Substitutions in an antibody Fv directed at a bacterial BolA family transcriptional regulator

Target sequence: MDPSKIEKLIKQGLPGCTVDVQTDGQGHYEALVISSEFVGLRSLRRHQLVYQTLDGLVGTDIHALALKTLTPEEQKAAD

Starting Fv, numbered sequentially along each chain: VH: DVQLQESGPGLVKPSQSLSLTCSVTGYSGTSEDPVSWIRQFPGNKLEWMGYIFFDGFTFFNPSLKSRFSITRDTSKNQFFLKLNSVTTEDTATYYCTRIDEELEAMDFWGQGTSVTVSS VL: DIQLTQTTSSLSASLGDRVTISCRASQDISKELNWYQQKPDGTVKLLIYYASNLQSGVPSRFTASGSGRDYSLAISNLEQEDIATYFCQQGFTTEVTFGGGTKLEIK

Folding the sequences together gives this model.
Amino acid sequence: MDPSKIEKLIKQGLPGCTVDVQTDGQGHYEALVISSEFVGLRSLRRHQLVYQTLDGLVGTDIHALALKTLTPEEQKAAD
Amino acid sequence: DVQLQESGPGLVKPSQSLSLTCSVTGYSGTSEDPVSWIRQFPGNKLEWMGYIFFDGFTFFNPSLKSRFSITRDTSKNQFFLKLNSVTTEDTATYYCTRIDEELEAMDFWGQGTSVTVSS
Amino acid sequence: DIQLTQTTSSLSASLGDRVTISCRASQDISKELNWYQQKPDGTVKLLIYYASNLQSGVPSRFTASGSGRDYSLAISNLEQEDIATYFCQQGFTTEVTFGGGTKLEIK
Repeated sequence: MDPSKIEKLIKQGLPGCTVDVQTDGQGHYEALVISSEFVGLRSLRRHQLVYQTLDGLVGTDIHALALKTLTPEEQKAAD
Repeated sequence: DVQLQESGPGLVKPSQSLSLTCSVTGYSGTSEDPVSWIRQFPGNKLEWMGYIFFDGFTFFNPSLKSRFSITRDTSKNQFFLKLNSVTTEDTATYYCTRIDEELEAMDFWGQGTSVTVSS
Repeated sequence: DIQLTQTTSSLSASLGDRVTISCRASQDISKELNWYQQKPDGTVKLLIYYASNLQSGVPSRFTASGSGRDYSLAISNLEQEDIATYFCQQGFTTEVTFGGGTKLEIK
């Protein structure tokens, strides 16, 4: 699946997020999602929010997904 | 009390598929309790293989690529692991675990089942 | 992926001692770190979740702390039943990873 389609779905479900999706071309995807919607949420809940945006793809087009979630403040601290 | 039990063959030949079952008792495999598969190699290294939510949404360790799948049968409180095209490097003790969504931790582990991949 | 390093792979102590086991992450993991105990027979129990919270049923002589990249588990008043290997685990990413383990022996 084209990474830009995955990015579009995530942006539709989490308006205002920054998202970057990469692939090795063999069905493995890595995503970075930065969203203020993650404030006050632990990692598993953040992951669930991102996966809810991809609900139509469960069991179909994504073989492996690695996900990193940050708040905007957490991104600034990592810089 | 929640209990998990792994079962399956202890010996598998290279290039075949490994199939394991995780049976859960004391708690329904409801929508709120994901199940994970972990393996432990000789030398004690632990590797997370993947986990599955009640709705079938799954996360995989990318090192396993397309070889790995998890499925579930909610009516029997069972979860299944399949690993295709095994090699001797897949020799390990395999655990299933429950993830407590509130704790975000694996709060119950099965006893583990030893699998050897050998000719 | 995120690497977790437990620099001490084996530790020997006496009954009644206090020991500390360290775990360092390759990046900030925002306290998304858990500790597990694996007994010699292979059974695994959750000890600590979210860096410092004690799991129900775990003796209060187990404590833990940390933030950012640096985390530790402390065991006070060591007992024979504490003979085990201790693993840290991060869940900051979907690629869950574990530390290499620290084996505790009682001399």

Every structure and outcome below reflects a computational model's picture of the interface, and none is an experimental measurement.

(1) The first design combines VH p.Phe59Tyr and VH p.Glu104Leu. In CDR-H2, Phe59 rests against target His47 and Tyr51. In CDR-H3, Glu104 touches target Arg42 and Leu44 and hydrogen-bonds to the backbone of Ser43 and Leu44. The design scores far below the starting Fv, which remains the incumbent. The model cannot place it reliably on the target. Leucine cannot replace the carboxylate's hydrogen bonds, a plausible cause, although the tyrosine may also contribute.

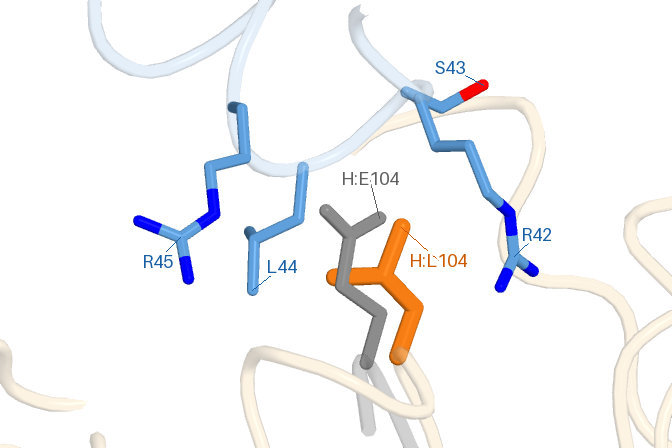
VH p.Glu104Leu beside target Arg42, Ser43, Leu44 and Arg45, with the old side chain gray, the new one orange and target residues blue. Each close-up shows one of several predicted models, with close polar atoms joined by dashes; the discussion ignores those that don't recur across predictions.

(2) VL p.Phe92Pro alters a CDR-L3 residue that contacts target Lys68 and Leu70 and hydrogen-bonds through its backbone to His47. Predicted binding is reduced, and the incumbent stands. No dependable binding mode emerges. Proline restricts the backbone and lacks an amide hydrogen, so it may disturb the loop shape that presents this residue to His47.

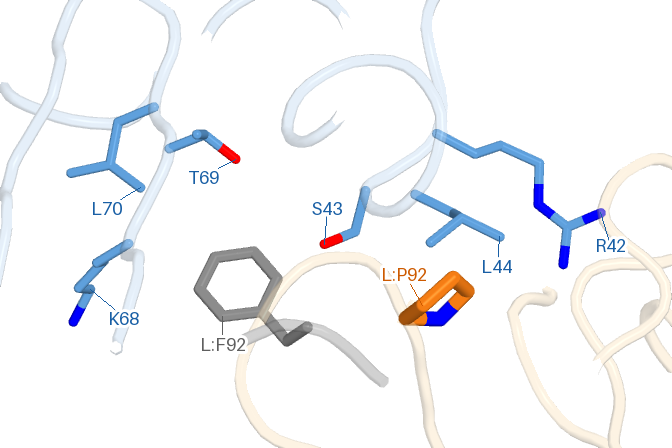
VL p.Phe92Pro with target Ser43, Lys68, Thr69 and Leu70.

(3) VH p.Phe59Met replaces the ring lying against the helical target residues His47 and Tyr51. This design is superior by the score and becomes the incumbent. Methionine keeps both contacts while the Fv shifts on the target. VH Asp55 moves away from the like-charged target Asp55, and VH Phe57 and Phe60 lose touch with target Val58 and Ala64, respectively. The flexible side chain may permit a better seating that also relieves charge repulsion.

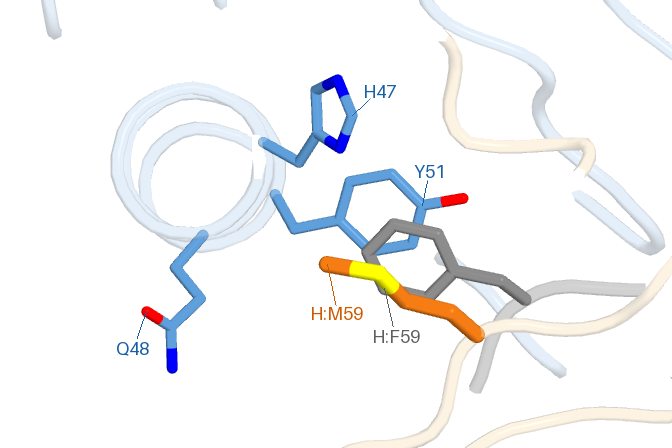
VH p.Phe59Met with target His47, Gln48 and Tyr51.

(4) VL p.Thr94His changes a CDR-L3 residue that touches target His47 and Leu67 and forms hydrogen bonds to the Leu67 backbone, including one from its own main chain. The substitution is predicted to be strongly deleterious and is discarded. Histidine reaches target Tyr51 and bonds to the Leu65 backbone, but the hydrogen bonds to Leu67 disappear, as does one that the incumbent makes between VH Glu104 and the target Arg45 backbone. The ring probably pushes the loop out of register with the target strand.

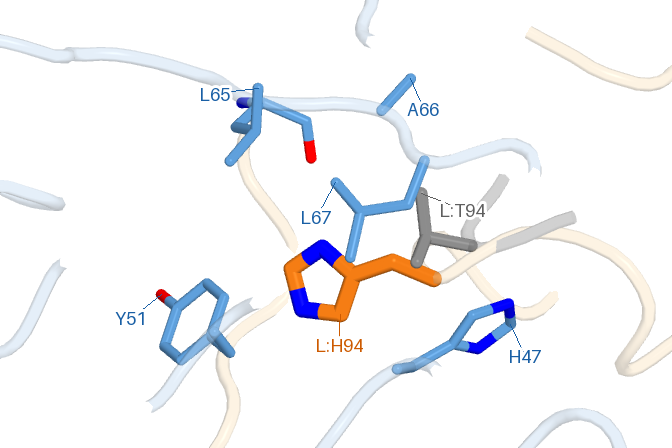
VL p.Thr94His with target His47, Tyr51, Leu65, Ala66 and Leu67.

(5) VL p.Ser30Phe enlarges a CDR-L1 residue that has no consistent contact with the target. Predicted binding is improved, and the substitution is carried forward. The ring settles against target Leu70 on the strand and Glu74 on a helix, while VH Ser66 gains a hydrogen bond to target His63. The benefit likely comes from covering nonpolar surface that serine is too short to reach.

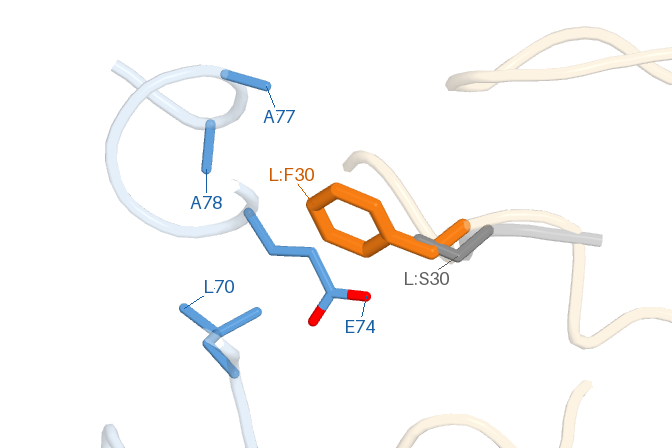
VL p.Ser30Phe with target Leu70, Glu74, Ala77 and Ala78.

(6) VL p.Phe92Leu puts a smaller, aliphatic side chain in place of the ring touching target Lys68 and Leu70. The design scores about level with the incumbent, which is retained. Leucine gives up both contacts but preserves the backbone hydrogen bond to target His47, and VL Thr93 and Thr94 gain contacts with target Lys68 and Tyr51, respectively. The ring thus seems dispensable, perhaps because its neighbors compensate and VL Phe30 already covers Leu70.

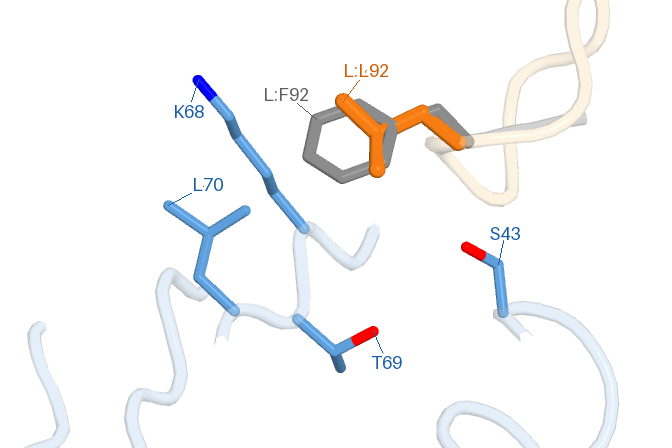
VL p.Phe92Leu with target Ser43, Lys68, Thr69 and Leu70.

(7) VL p.Thr94Leu removes the hydroxyl from the residue set against target His47 and Leu67. Predicted binding is essentially unchanged, and threonine stays. Leucine loses the side-chain hydrogen bond to the Leu67 backbone, keeps the main-chain one and adds contact with target Tyr51. VH Pro62 also meets target Leu65, while VH Ser66 loses its bond to His63. Comparison with histidine suggests that the main-chain pairing matters more than the hydroxyl.

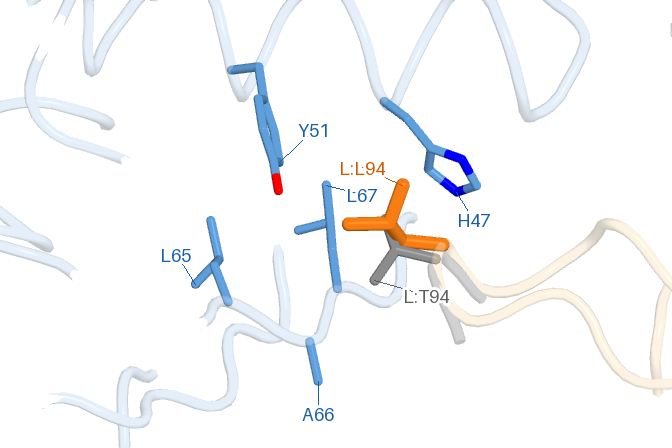
VL p.Thr94Leu with target His47, Tyr51, Leu65, Ala66 and Leu67.

(8) VH p.Glu104Tyr is paired with VL p.Thr94Ile. The incumbent's glutamate bonds to the backbone of target Ser43, Leu44 and Arg45, and its threonine to that of Leu67. The design is markedly inferior by the score, and neither substitution is kept. Isoleucine preserves the main-chain pairing and touches target His47, Tyr51, Ala66 and Leu67. Tyrosine still contacts target Arg42 and Leu44 but makes none of the glutamate's hydrogen bonds, and VH Glu101 and Leu103 lose theirs to target Gln48 and Arg42, respectively. This loosening of CDR-H3 is the likelier cause, though isoleucine is not tested alone.

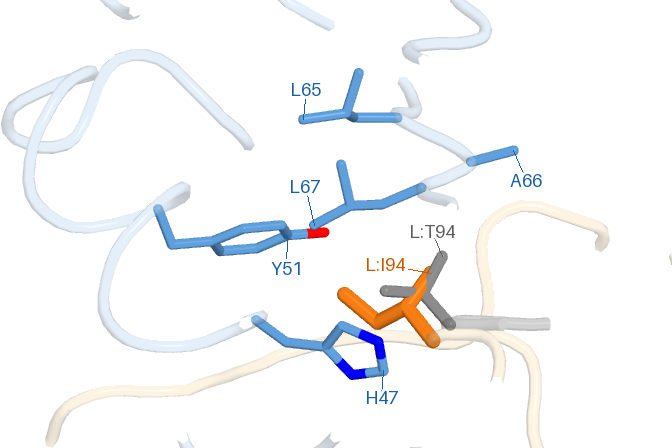
VL p.Thr94Ile with target His47, Tyr51, Leu65, Ala66 and Leu67.

(9) VL p.Phe92Tyr adds a hydroxyl to the ring beside target Lys68 and Leu70. The design scores far below the incumbent and is dropped. Tyrosine retains these contacts and the backbone bond to target His47, and it even adds a hydrogen bond to the Thr69 backbone. The contacts do not explain the result. A cost of burying the polar group is one possibility, consistent with the tolerance of leucine.

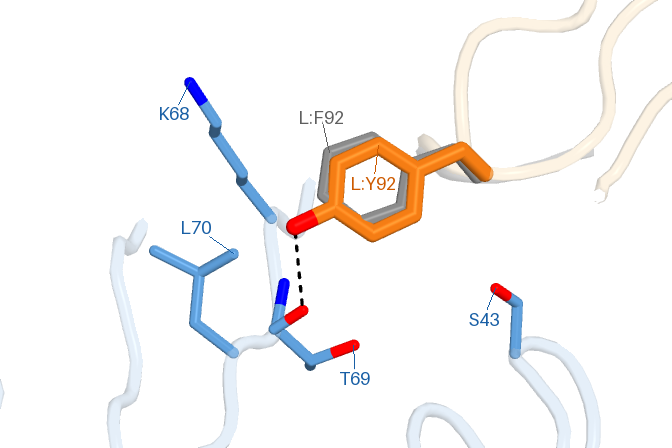
VL p.Phe92Tyr with target Ser43, Lys68, Thr69 and Leu70.

(10) VL p.Tyr50Ile replaces the CDR-L2 ring that lies against Arg42 in a target loop. Predicted binding is reduced, so tyrosine is retained. Isoleucine still touches Arg42, and the VH Glu102 backbone gains a hydrogen bond to it. However, VL Glu32 fits less closely against target Arg42 and Ser43, and VH Glu101 loses its bond to Gln48. An aromatic face may hold the arginine's flat, charged group in position better than a branched chain does.

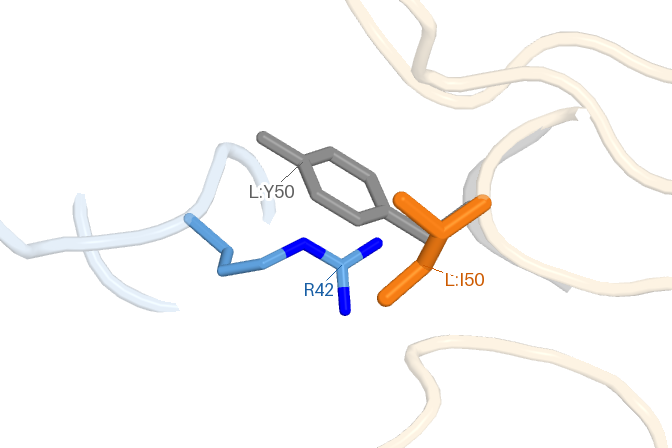
VL p.Tyr50Ile with target Arg42.

(11) VL p.Glu32Phe and VL p.Glu95Thr remove two acidic side chains. Glu32, in CDR-L1, forms a salt bridge with target Arg42 and hydrogen-bonds to both the side chain and the backbone of Ser43, whereas Glu95 in CDR-L3 has no persistent target contact. The pair is predicted to be strongly deleterious, leaving the incumbent in place. The position of the Fv becomes uncertain. Loss of the Glu32 polar network is the natural explanation, but the two effects cannot be separated.

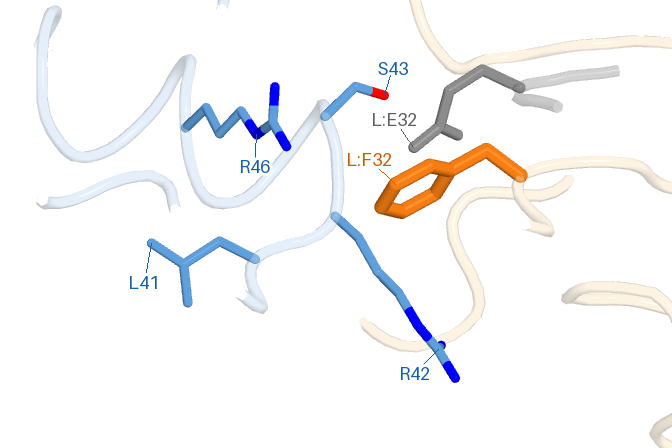
VL p.Glu32Phe with target Leu41, Arg42, Ser43 and Arg46.

(12) VH p.Glu104Arg reverses the charge of the residue bonded to the backbone of target Ser43, Leu44 and Arg45. Predicted binding is greatly reduced, and glutamate stays. The model finds no convincing arrangement for the complex. These target residues begin a helix, where exposed amide groups typically favor a negatively charged acceptor. Arginine, like leucine and tyrosine, lacks that charge, and it probably also repels target Arg42.

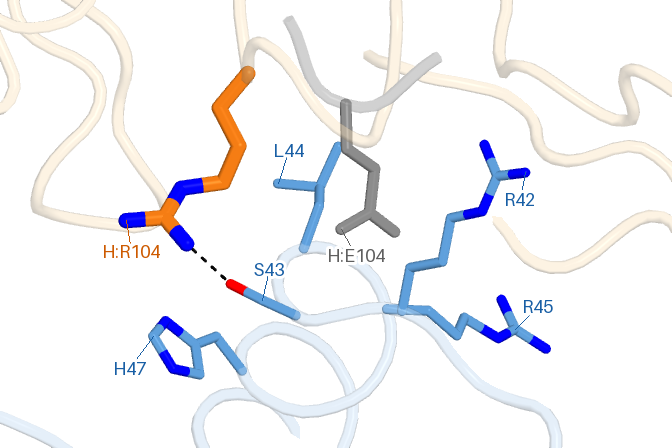
VH p.Glu104Arg with target Arg42, Ser43, Leu44, Arg45 and His47.

(13) VH p.Phe57Lys accompanies VL p.Thr93Ala. Phe57, in CDR-H2, contacts target Tyr51, while Thr93 in CDR-L3 only grazes target His47, Leu67 and Lys68. This design scores above the incumbent and replaces it. Lysine exchanges the Tyr51 contact for a salt bridge with Asp55 in a target loop. Alanine sits against target Lys68, which VL Ile2 now also reaches. Charge complementarity and a closer approach to the strand could each help, and neither substitution can be credited alone.

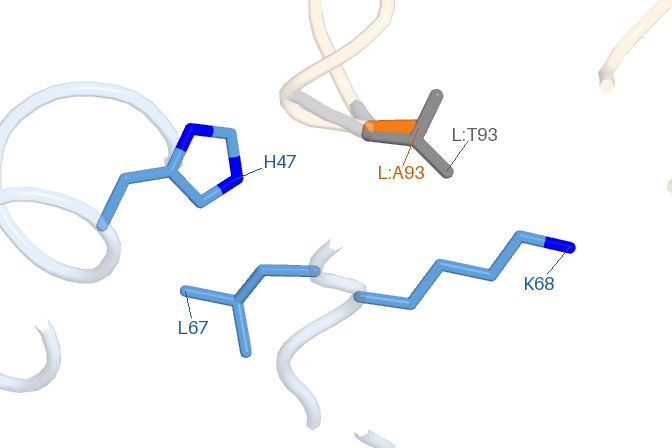
VL p.Thr93Ala with target His47, Leu67 and Lys68.

(14) VH p.Leu103Gln makes a CDR-H3 side chain polar at a position whose backbone hydrogen-bonds to target Arg42. The substitution is predicted to be neutral and is not adopted. Glutamine keeps the same bond, presumably because a main-chain interaction depends little on which of these side chains is attached.

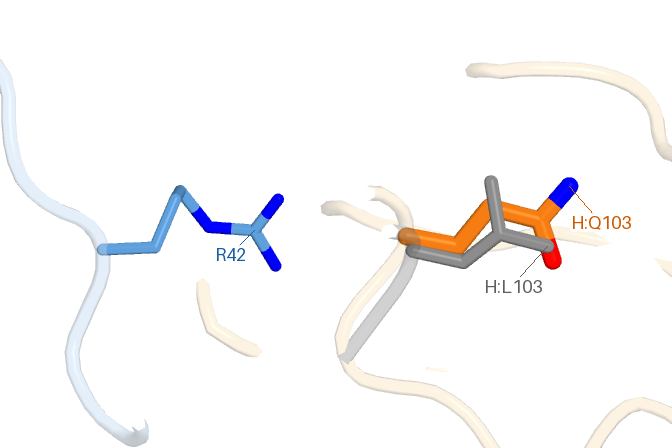
VH p.Leu103Gln with target Arg42.

(15) VL p.Gly91Leu and VL p.Thr94Ser both alter CDR-L3. Gly91 lightly brushes target Ser43 and His47, and Thr94 touches His47 and bonds to the Leu67 backbone. The design is inferior by the score, and the incumbent is kept. Serine reproduces the threonine's contacts, while leucine makes only glancing ones with target Ser43, Leu44 and His47. No lost contact accounts for the decline, which might reflect strain from replacing glycine or the missing threonine methyl group.

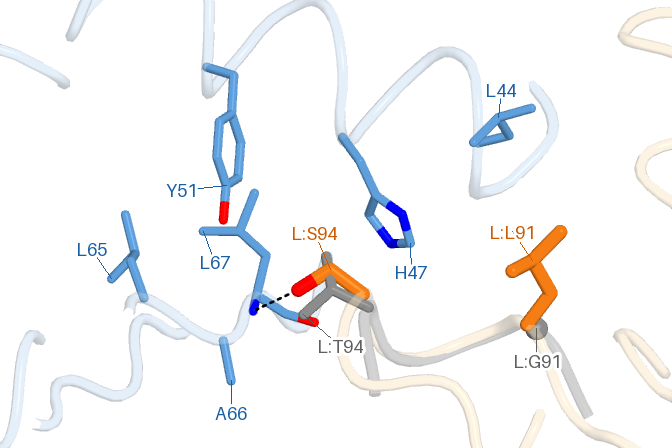
VL p.Thr94Ser and VL p.Gly91Leu with target Leu44, His47, Tyr51 and Leu67.

Design 13 is the best overall, carrying VH p.Phe57Lys, VH p.Phe59Met, VL p.Ser30Phe and VL p.Thr93Ala. It scores far above the starting Fv, and its interface is predicted with confidence.

Final sequence: VH: DVQLQESGPGLVKPSQSLSLTCSVTGYSGTSEDPVSWIRQFPGNKLEWMGYIFFDGKTMFNPSLKSRFSITRDTSKNQFFLKLNSVTTEDTATYYCTRIDEELEAMDFWGQGTSVTVSS VL: DIQLTQTTSSLSASLGDRVTISCRASQDIFKELNWYQQKPDGTVKLLIYYASNLQSGVPSRFTASGSGRDYSLAISNLEQEDIATYFCQQGFATEVTFGGGTKLEIK

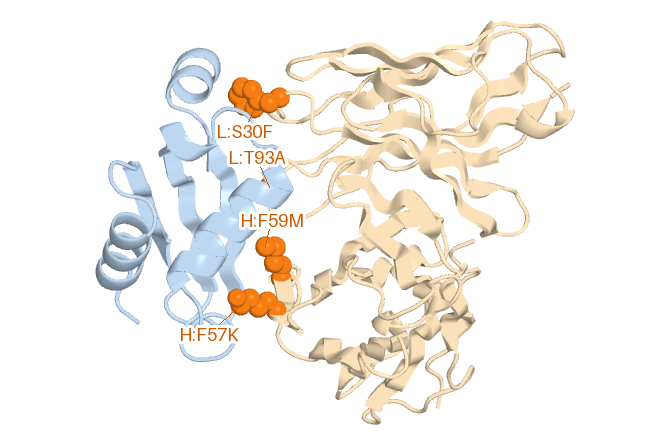
The final complex, with the target pale blue, the Fv pale orange and side chains that differ from the start as orange spheres.

The predictions favor a binder that meets target Arg42 and the start of the adjoining helix with two carboxylates. VH Glu104 engages the backbone of target Ser43 to Arg45, and VL Glu32 pairs with Arg42 and Ser43, although the evidence for Glu32 comes from a double substitution. Aromatic VL Tyr50 is preferred to isoleucine beside the arginine, while VH 103 accepts either leucine or glutamine.

Along the helix, VH Tyr51 and Phe53 cover target Leu44, and flexible methionine at VH 59 suits target His47 and Tyr51. At the target strand, the predictions favor keeping the main-chain bond from VL 94 to Leu67, with threonine or leucine, and that from VL 92 to the nearby His47, with phenylalanine or leucine. At the margins they favor phenylalanine at VL 30 over target Leu70 and, as a pair, lysine at VH 57 facing target Asp55 and alanine at VL 93 beside target Lys68.

They argue against replacing either anchoring glutamate, against proline or tyrosine at VL 92, against histidine at VL 94, and against combining leucine at VL 91 with serine at VL 94. An added hydrogen bond is not enough to improve predicted binding, and it is a poor exchange when the existing backbone bonds are lost.